# A helical minibinder on the surface of ArsN2

The surface this binder covered ran from an aspartate-rich stretch near the target's N terminus, across a small nonpolar patch, to the end of a helix carrying glutamine and methionine side chains. It belonged to ArsN2, an arsenic resistance N-acetyltransferase from Sporomusaceae.

Here was the target: MHPASPDDLSDIKSLLTGNGLPTDGIAEHLSNFLTADKNGVVGIIGLELSERDALLRSLAVSGDWRKRGLGSTLITQALEMARQMGAITAYLLTNTAEQFVTRWGFTPIDRNEIPANLLKNSALAASCPTSSTCMQKNL

And here was the starting minibinder, 88 residues long: MSEKARRRRIREEMYRRIAEVVRKYAGDPERMEEAYRELLEVYREYRDYFGPEEFAQAVLYFAVQNGAYRNFRRVAARIARLRRLYRR

A model of the two together, with the target as the first chain:
């Protein structure tokens, strides 16, 4: 696991697109992402903080590497980073990972329960479909 | 070996060096100036490959791994601005 590198931008975009996730603004916010490498980028997760609240986004694992613990590793590292940076609550927007993330204590919430300043300052949340599930976990 | 693969190997080497320095000073908030100087030596060795912002993010990443984020926040910020400090 490493911070996202500019060298991997093309691979990152391919991984996100292959998982049906937006790629807009990735280059400008690369410092918000962690990647997993196995001869190329095979996993990614994004993290944004506002005050004591964190937003996790863009969790994607390459199909060849699913069910091998990479998703668990990405979430664990992102949550620990959020905690050390002062967050006490984590939020997640997901179309496909709801069942997976409940193992980490995430529970569904209404979108209006997400702090407005976290969403207002996040390019990540601007493209969230109405079908996305909003999740919350206390850290 | 492709250029991308070569850069990944160099980055992994730099990360091992960063992790070693961070681990050495993680418990010593009073020695952060020494930590900065050792990290600066590592940065200077790798600066032809990677920018100061990417280096600083790696410092913070390994600081989190050692429970030392708060100790290294300022050090990482100083490193991220090195291009401005050395411009003439």
């Amino acid at each position: 696991m490493h911070p996202a590198s500019p060298d991997d931008l093309s691979d990152i975009k391919s991984l996100l697109t292959g998982n049906g996730l937006p790629t807009d603004g990735i280059a400008e916010h690369l410092s918000n992402f962690l990647t997993a490498d196995k001869n190329g980028v095979v996993g990614i997760i994004g993290l944004e903080l506002s005050e004591r609240d964190a937003l996790l986004r863009s969790l994607a694992v390459s199909g060849d590497w699913r069910k091998r613990g990479l998703g668990s590793t990405l979430i664990t590292q992102a949550l620990e980073m959020a905690r050390q940076m002062g967050a006490i609550t984590a939020y997640l927007l997901t179309n496909t990972a709801e069942q997976f993330v409940t193992r980490w204590g995430f529970t569904p919430i209404d979108r209006n329960e997400i702090p407005a300043n976290l969403l207002k300052n996040s390019a990540l949340a601007a493209s969230c479909p109405t079908s996305s599930t909003c999740m919350q976990k206390n850290l | 070996m492709s250029e991308k693969a070569r850069r990944r190997r160099i980055r992994e080497e730099m990360y091992r060096r960063i992790a070693e320095v961070v681990r050495k000073y993680a418990g010593d908030p009073e020695r952060m100036e020494e930590a900065y100087r050792e990290l600066l030596e590592v940065y200077r060795e790798y600066r032809d490959y990677f920018g100061p912002e990417e280096f600083a993010q790696a410092v913070l990443y390994f600081a989190v791994q050692n429970g030392a984020y708060r100790n290294f926040r300022r050090v990482a910020a100083r490193i991220a601005r090195l291009r401005r400090l050395y411009r003439r």

Every structure and outcome here came from a structural model, so take them as plausible predictions that no experiment has checked.

The binder's first helix faced the aspartates, its third crossed the nonpolar patch, and its fourth met the end of the target helix. Each variant was made from the best design so far, the reference, and compared with it. Swapped residues always belonged to the binder.

## The acidic stretch and the nonpolar patch

The model suggested that tyrosine in place of Arg8, on the first helix, left affinity for the target lower than before. The arginine had formed salt bridges with the target's Asp8 and Asp11, and the variant had no dependable bound position. A neutral ring probably could not stand in for that positive charge.

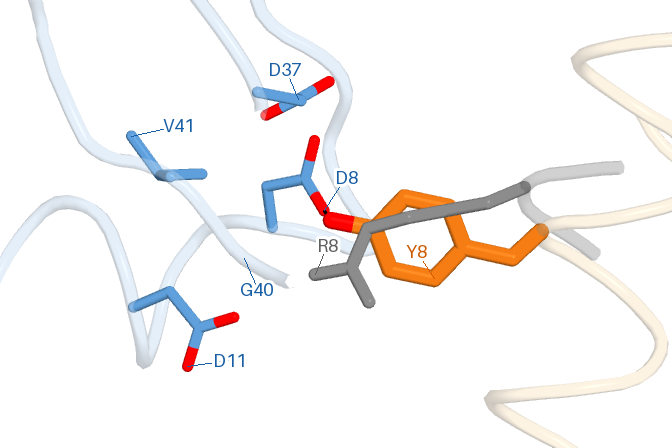
Tyrosine (orange) in place of Arg8 (gray), with target residues including Asp8, Asp11 and Asp37 in blue. Dashes in these pictures mark polar contacts in a single prediction; the description keeps to bonds found in a majority of the models.

Valine in place of Arg7, leucine in place of Arg8, arginine in place of Gln57 and leucine in place of Tyr69, the model said, together greatly weakened the interface. The original arginines had paired with target aspartates, Gln57 had rested on the target's Pro3 and Ser31, and Tyr69 on its Gln84 and Met85. No clear arrangement emerged. Lost charge pairing was a plausible cause, but no swap could be singled out.

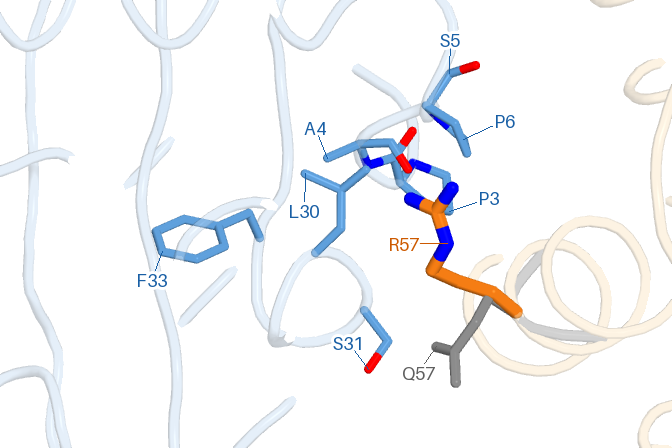
Arginine in place of Gln57, overlaid on the earlier design's pose, near the target's Pro3 and Ser31.

With methionine in place of Tyr61, on the third helix, the binder was predicted to hold the target about as tightly as the reference, which was retained. Tyrosine had hydrogen-bonded to the backbone of the target's Met1 and lain against Met1, Pro3 and Leu34. Methionine kept Pro3 and Leu34 and traded Met1 for His2, so the hydrogen bond seemed dispensable.

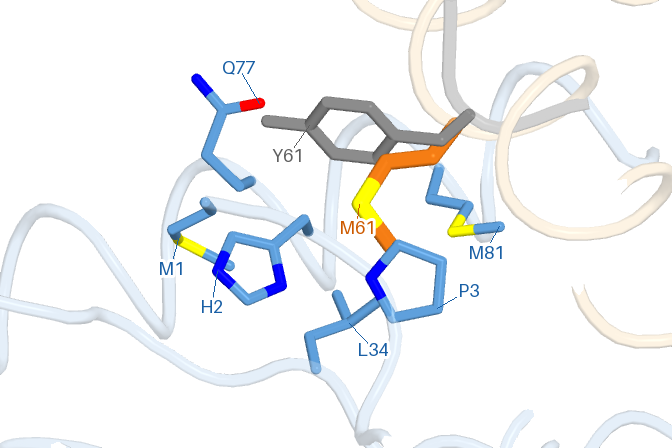
Methionine in place of Tyr61, among the target's Met1, His2, Pro3 and Leu34.

Given threonine in place of both Arg11 and Gln57, tyrosine in place of Ala63 and leucine in place of Val64, the binder was expected to make a far looser partner. Arg11 had engaged the target's Ser5 and Asp7, and Gln57 its Pro3 and Ser31. Val64 had fitted against the target's Glu80, Met81 and Gln84, the last of which Ala63 grazed. The variant could not be placed reliably, perhaps through lost polar contacts, added bulk or both.

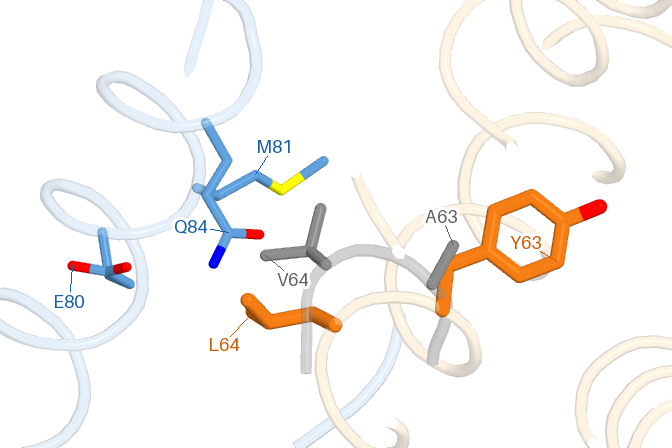
Leucine in place of Val64 and tyrosine in place of Ala63, by the target's Glu80, Met81 and Gln84.

For asparagine in place of Arg7, the model expected binding to fall. The arginine had lain along the target's Asp7 and formed a salt bridge with it. The new contacts were uncertain, but a short, neutral amide presumably offered that aspartate much less.

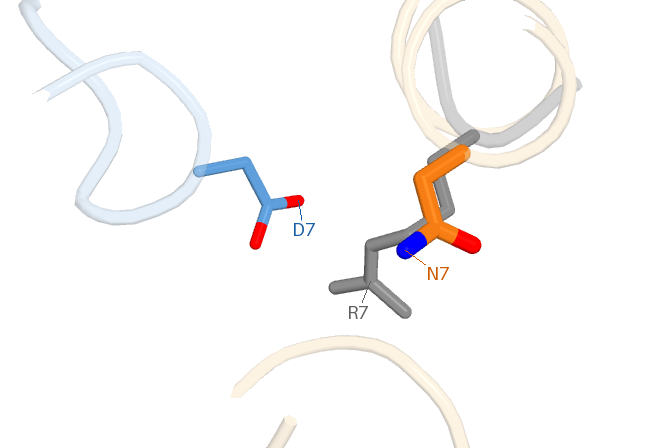
Asparagine in place of Arg7, beside the target's Asp7.

The model suggested that phenylalanine in place of Tyr61 left affinity higher than before. Removing the hydroxyl gave up the hydrogen bond to the target's Met1, yet the ring kept Met1, Pro3 and Leu34 and added His2. Methionine had also reached His2 without any benefit, so the patch appeared to prefer a flat, wholly nonpolar ring. This variant became the reference.

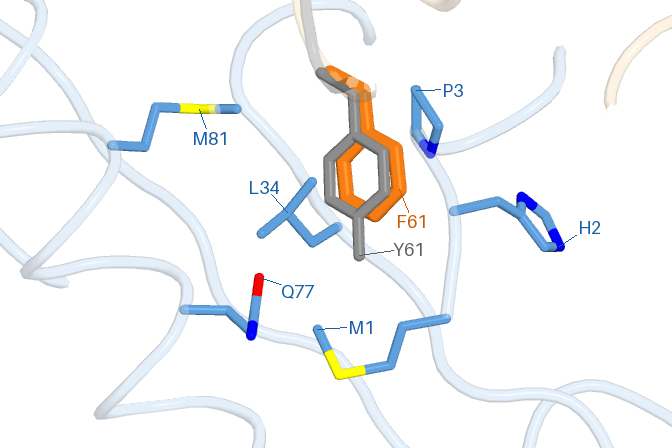
Phenylalanine in place of Tyr61, among the target's Met1, His2, Pro3 and Leu34.

## The flanks at the target's Gln84 and Ser5

Alanine in place of Tyr69, on the fourth helix, weakened the interface, according to the model. Alanine preserved the backbone hydrogen bond and the packing with the target's Gln84, but no longer reached Met85. Covering that methionine was probably what the larger side chain had contributed.

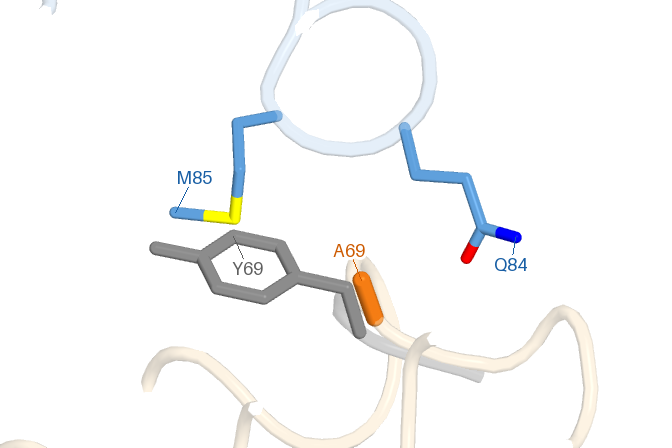
Alanine in place of Tyr69, by the target's Gln84 and Met85.

With serine in place of Arg11, back on the first helix, the binder was predicted to bind much less tightly. In the reference, this arginine lay against the target's Ser5, hydrogen-bonded to it, and paired with Asp7 and Asp8. Serine had neither the reach nor the charge, which may be why no convincing complex formed in the model.

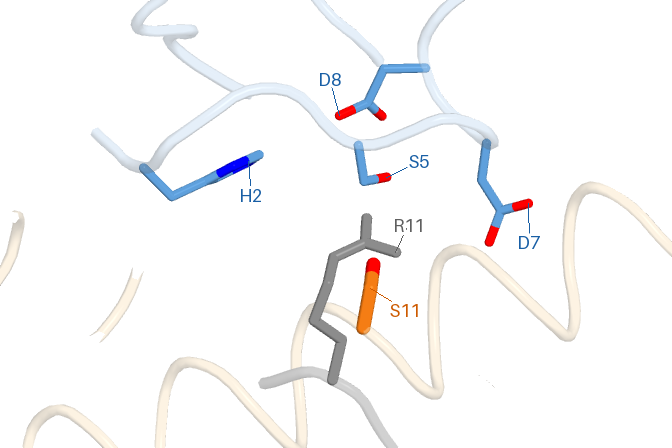
Serine in place of Arg11, near the target's Ser5, Asp7 and Asp8.

With asparagine engineered in place of Arg11, the target was expected to find the binder a far looser partner. Again, nothing dependable replaced the contacts with the target's Ser5, Asp7 and Asp8. Being able to hydrogen-bond was apparently not enough without a long, positive side chain.

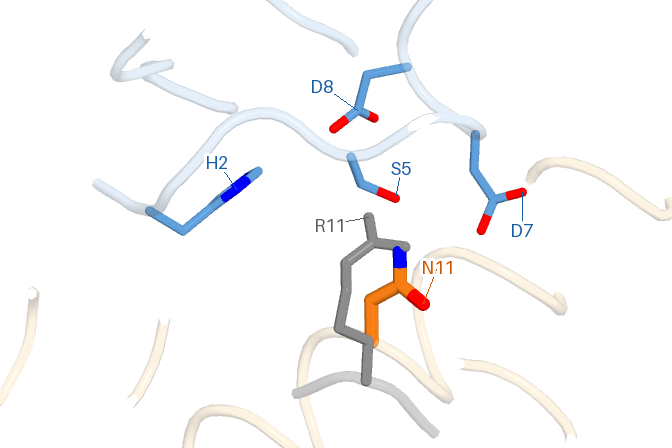
Asparagine in place of Arg11, near the target's Ser5, Asp7 and Asp8.

## Along the target's N-terminal loop

For tryptophan in place of Phe61, glutamine in place of Phe62, isoleucine in place of Val64 and leucine in place of Gln65, the model expected binding to fall steeply. Phe61 had covered the nonpolar patch and Val64 the target helix, while Gln65 only brushed the target's Gln77 and Phe62 had no lasting partner. The variant's position was unresolved, and this comparison alone could not divide the blame.

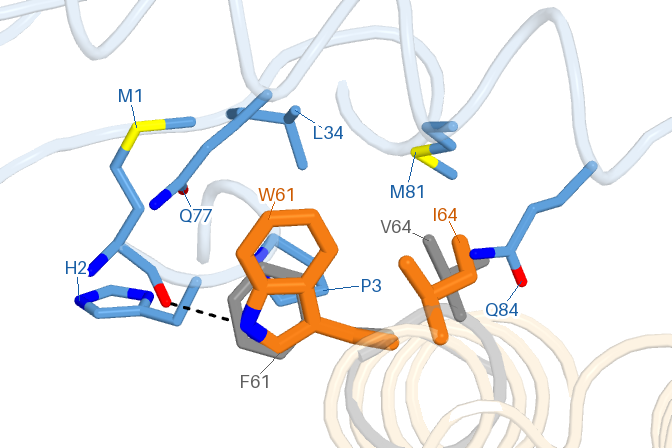
Tryptophan in place of Phe61 and isoleucine in place of Val64, by the target's Pro3, Leu34, Met81 and Gln84.

The model suggested that alanine in place of Lys4, glutamine in place of both Arg11 and Arg70, and arginine in place of Glu54 left affinity far lower. Lys4 had paired with the target's Asp11, Glu54 had hydrogen-bonded to its Ser5, and Arg70 had skimmed its Gln84. No trustworthy complex emerged. Given the earlier single swaps, losing Arg11 might have been sufficient.

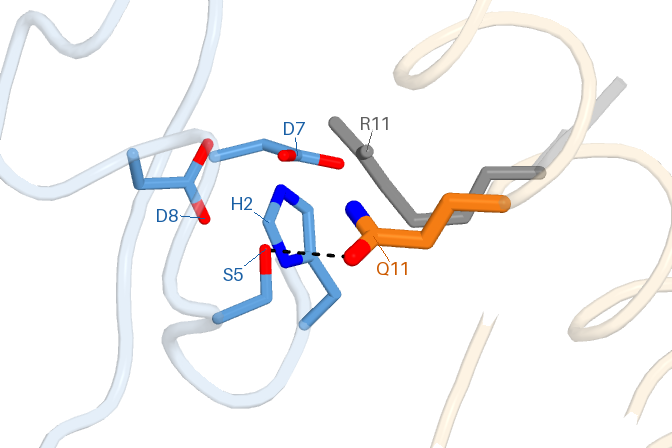
Glutamine in place of Arg11, near the target's His2, Ser5, Asp7 and Asp8.

Phenylalanine in place of Arg7, tryptophan in place of Tyr15, threonine in place of Ala58 and methionine in place of Tyr69, the model said, severely weakened the interface. In that order, the old residues had paired with the target's Asp7, leaned on His2, grazed Pro3, and covered Gln84 and Met85. With the variant's placement in doubt, lost charge and crowding of the target loop remained only possibilities.

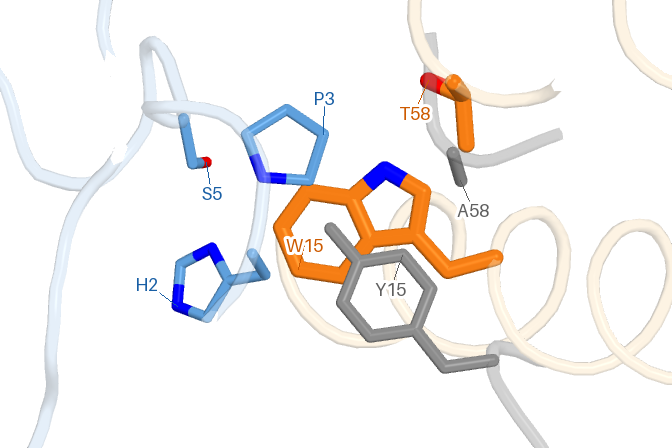
Tryptophan in place of Tyr15 and threonine in place of Ala58, by the target's His2, Pro3 and Ser5.

With just tryptophan in place of Phe61, the binder was predicted to bind far less tightly. The fit against the target's Met1, His2, Pro3 and Leu34 gave way to no definite arrangement. Since the site had accepted tyrosine, methionine and phenylalanine, the double ring was probably too large. This swap could also have accounted for the earlier combination that contained it.

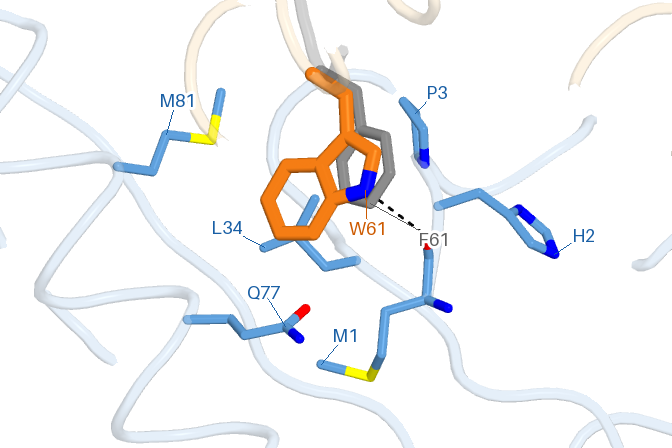
Tryptophan in place of Phe61, among the target's Met1, His2, Pro3 and Leu34.

Given glutamate in place of both Ala5 and Ala58, tryptophan in place of Gln57 and tyrosine in place of Arg73, the binder was expected to be a much looser partner. Gln57 and Ala58 had sat by the target's Pro3, whereas Ala5 and Arg73 made no consistent contact. The model could not settle on a complex. Bulk beside the proline, or negative charge near an acidic surface, might have been responsible.

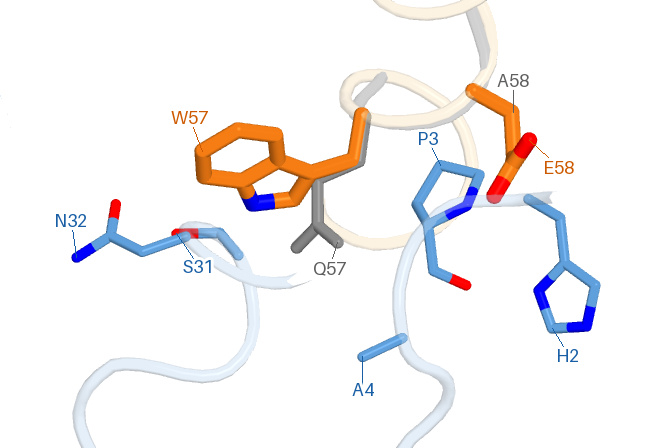
Tryptophan in place of Gln57 and glutamate in place of Ala58, overlaid on the earlier design's pose, near the target's His2, Pro3 and Ser31.

For aspartate in place of Glu54, on the third helix, the model expected binding to fall sharply. Glutamate had hydrogen-bonded to the target's Ser5, while aspartate made no persistent contact. Elsewhere, the binder's Arg8 gained a salt bridge to the target's Asp8, and its Gln57 a hydrogen bond to the target's Ser31 backbone, but these did not compensate. As the charge was unchanged, the likely problem was reach.

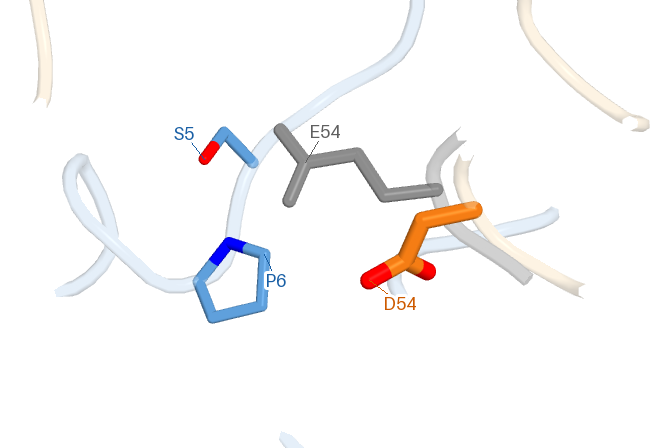
Aspartate in place of Glu54, by the target's Ser5 and Pro6.

## The rim at the target's Met85, Ser31 and Gln84

The model suggested that aspartate in place of Tyr69 left affinity far lower than before. The ring had covered the target's Gln84 and Met85, and this variant, unlike the one with alanine there, lacked a credible bound position. Putting a charge beside nonpolar methionine probably added to the cost of the lost packing.

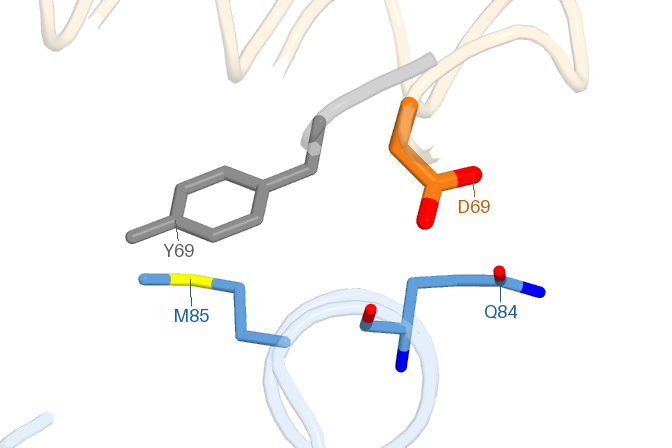
Aspartate in place of Tyr69, by the target's Gln84 and Met85.

Arginine in place of Gln57, the model said, strengthened the interface. Arginine rested on the target's Pro3 and Ser31 just as glutamine had, so the contacts did not explain the gain. The same swap had appeared in an early combination that fared badly, a reminder that a group's result need not apply to each member. The new reference carried Phe61 and Arg57.

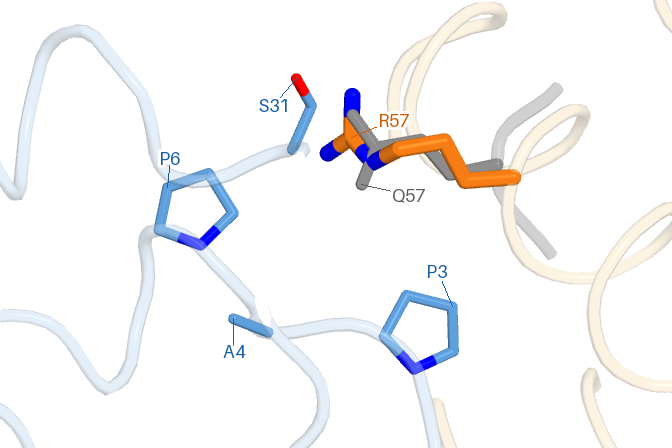
Arginine in place of Gln57, near the target's Pro3, Ala4, Pro6 and Ser31.

With methionine in place of Phe50, asparagine in place of Gly67, tyrosine in place of Arg84 and lysine in place of Leu85, all in loops, the binder was predicted to bind more tightly. Glycine had only brushed the target's Gln84, whereas asparagine's amide hydrogen-bonded to it. Binder position 50 lost a faint touch on the target's Asp7, and binder positions 84 and 85 had no regular partner before or after.

Elsewhere in the binder, Arg8 gained a salt bridge to the target's Asp11, Arg11 exchanged the target's Asp7 for Asp37, and Glu54 settled against the target's Pro6. The new hydrogen bond was a tempting explanation, but no variant isolated it. All four swaps were kept.

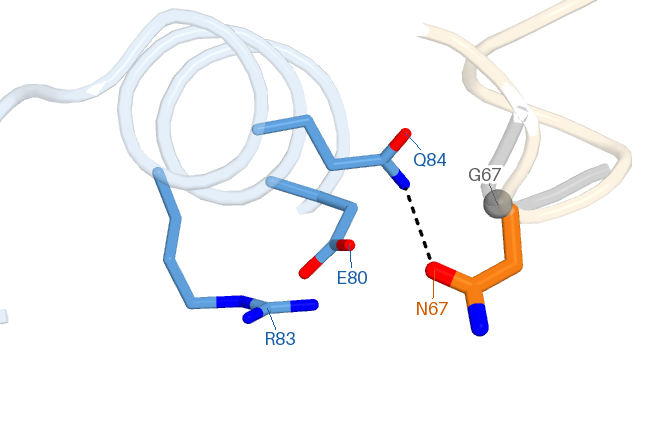
Asparagine in place of Gly67, by the target's Glu80, Arg83 and Gln84.

## The whole interface

That variant was the best overall, with a well-defined modelled interface and predicted binding far better than at the start. It carried Met50, Arg57, Phe61, Asn67, Tyr84 and Lys85.

Here was its sequence: MSEKARRRRIREEMYRRIAEVVRKYAGDPERMEEAYRELLEVYREYRDYMGPEEFARAVLFFAVQNNAYRNFRRVAARIARLRYKYRR

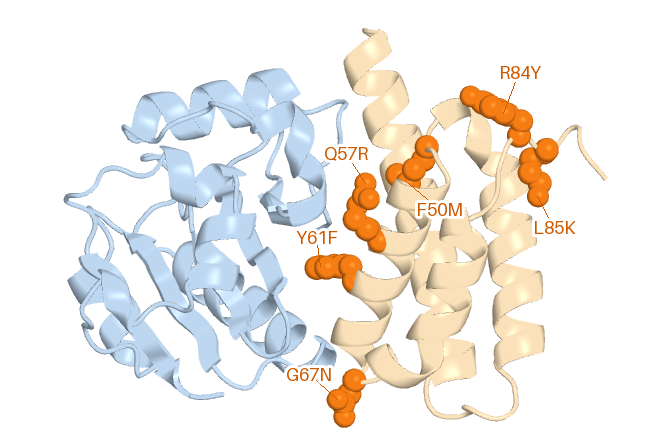
The final complex, with the target pale blue, the binder pale orange and side chains that differ from the start as orange spheres.

So what did this target want? Opposite its aspartates, the predictions favored long, positive side chains: arginine at binder positions 7, 8 and especially 11. They also favored glutamate at binder position 54, apparently for its reach to the target's Ser5, and arginine over glutamine at 57.

On the nonpolar patch, they favored phenylalanine at binder position 61, and over the target's Gln84 and Met85, a broad ring such as tyrosine at 69. The binder's Val64 and Asn67 completed the contact with that helix, though neither was tested alone.

The things to avoid, by these predictions, were neutral replacements for the first helix's contacting arginines, a shorter acid at 54, a ring as large as tryptophan at 61, and a small or negatively charged side chain at 69.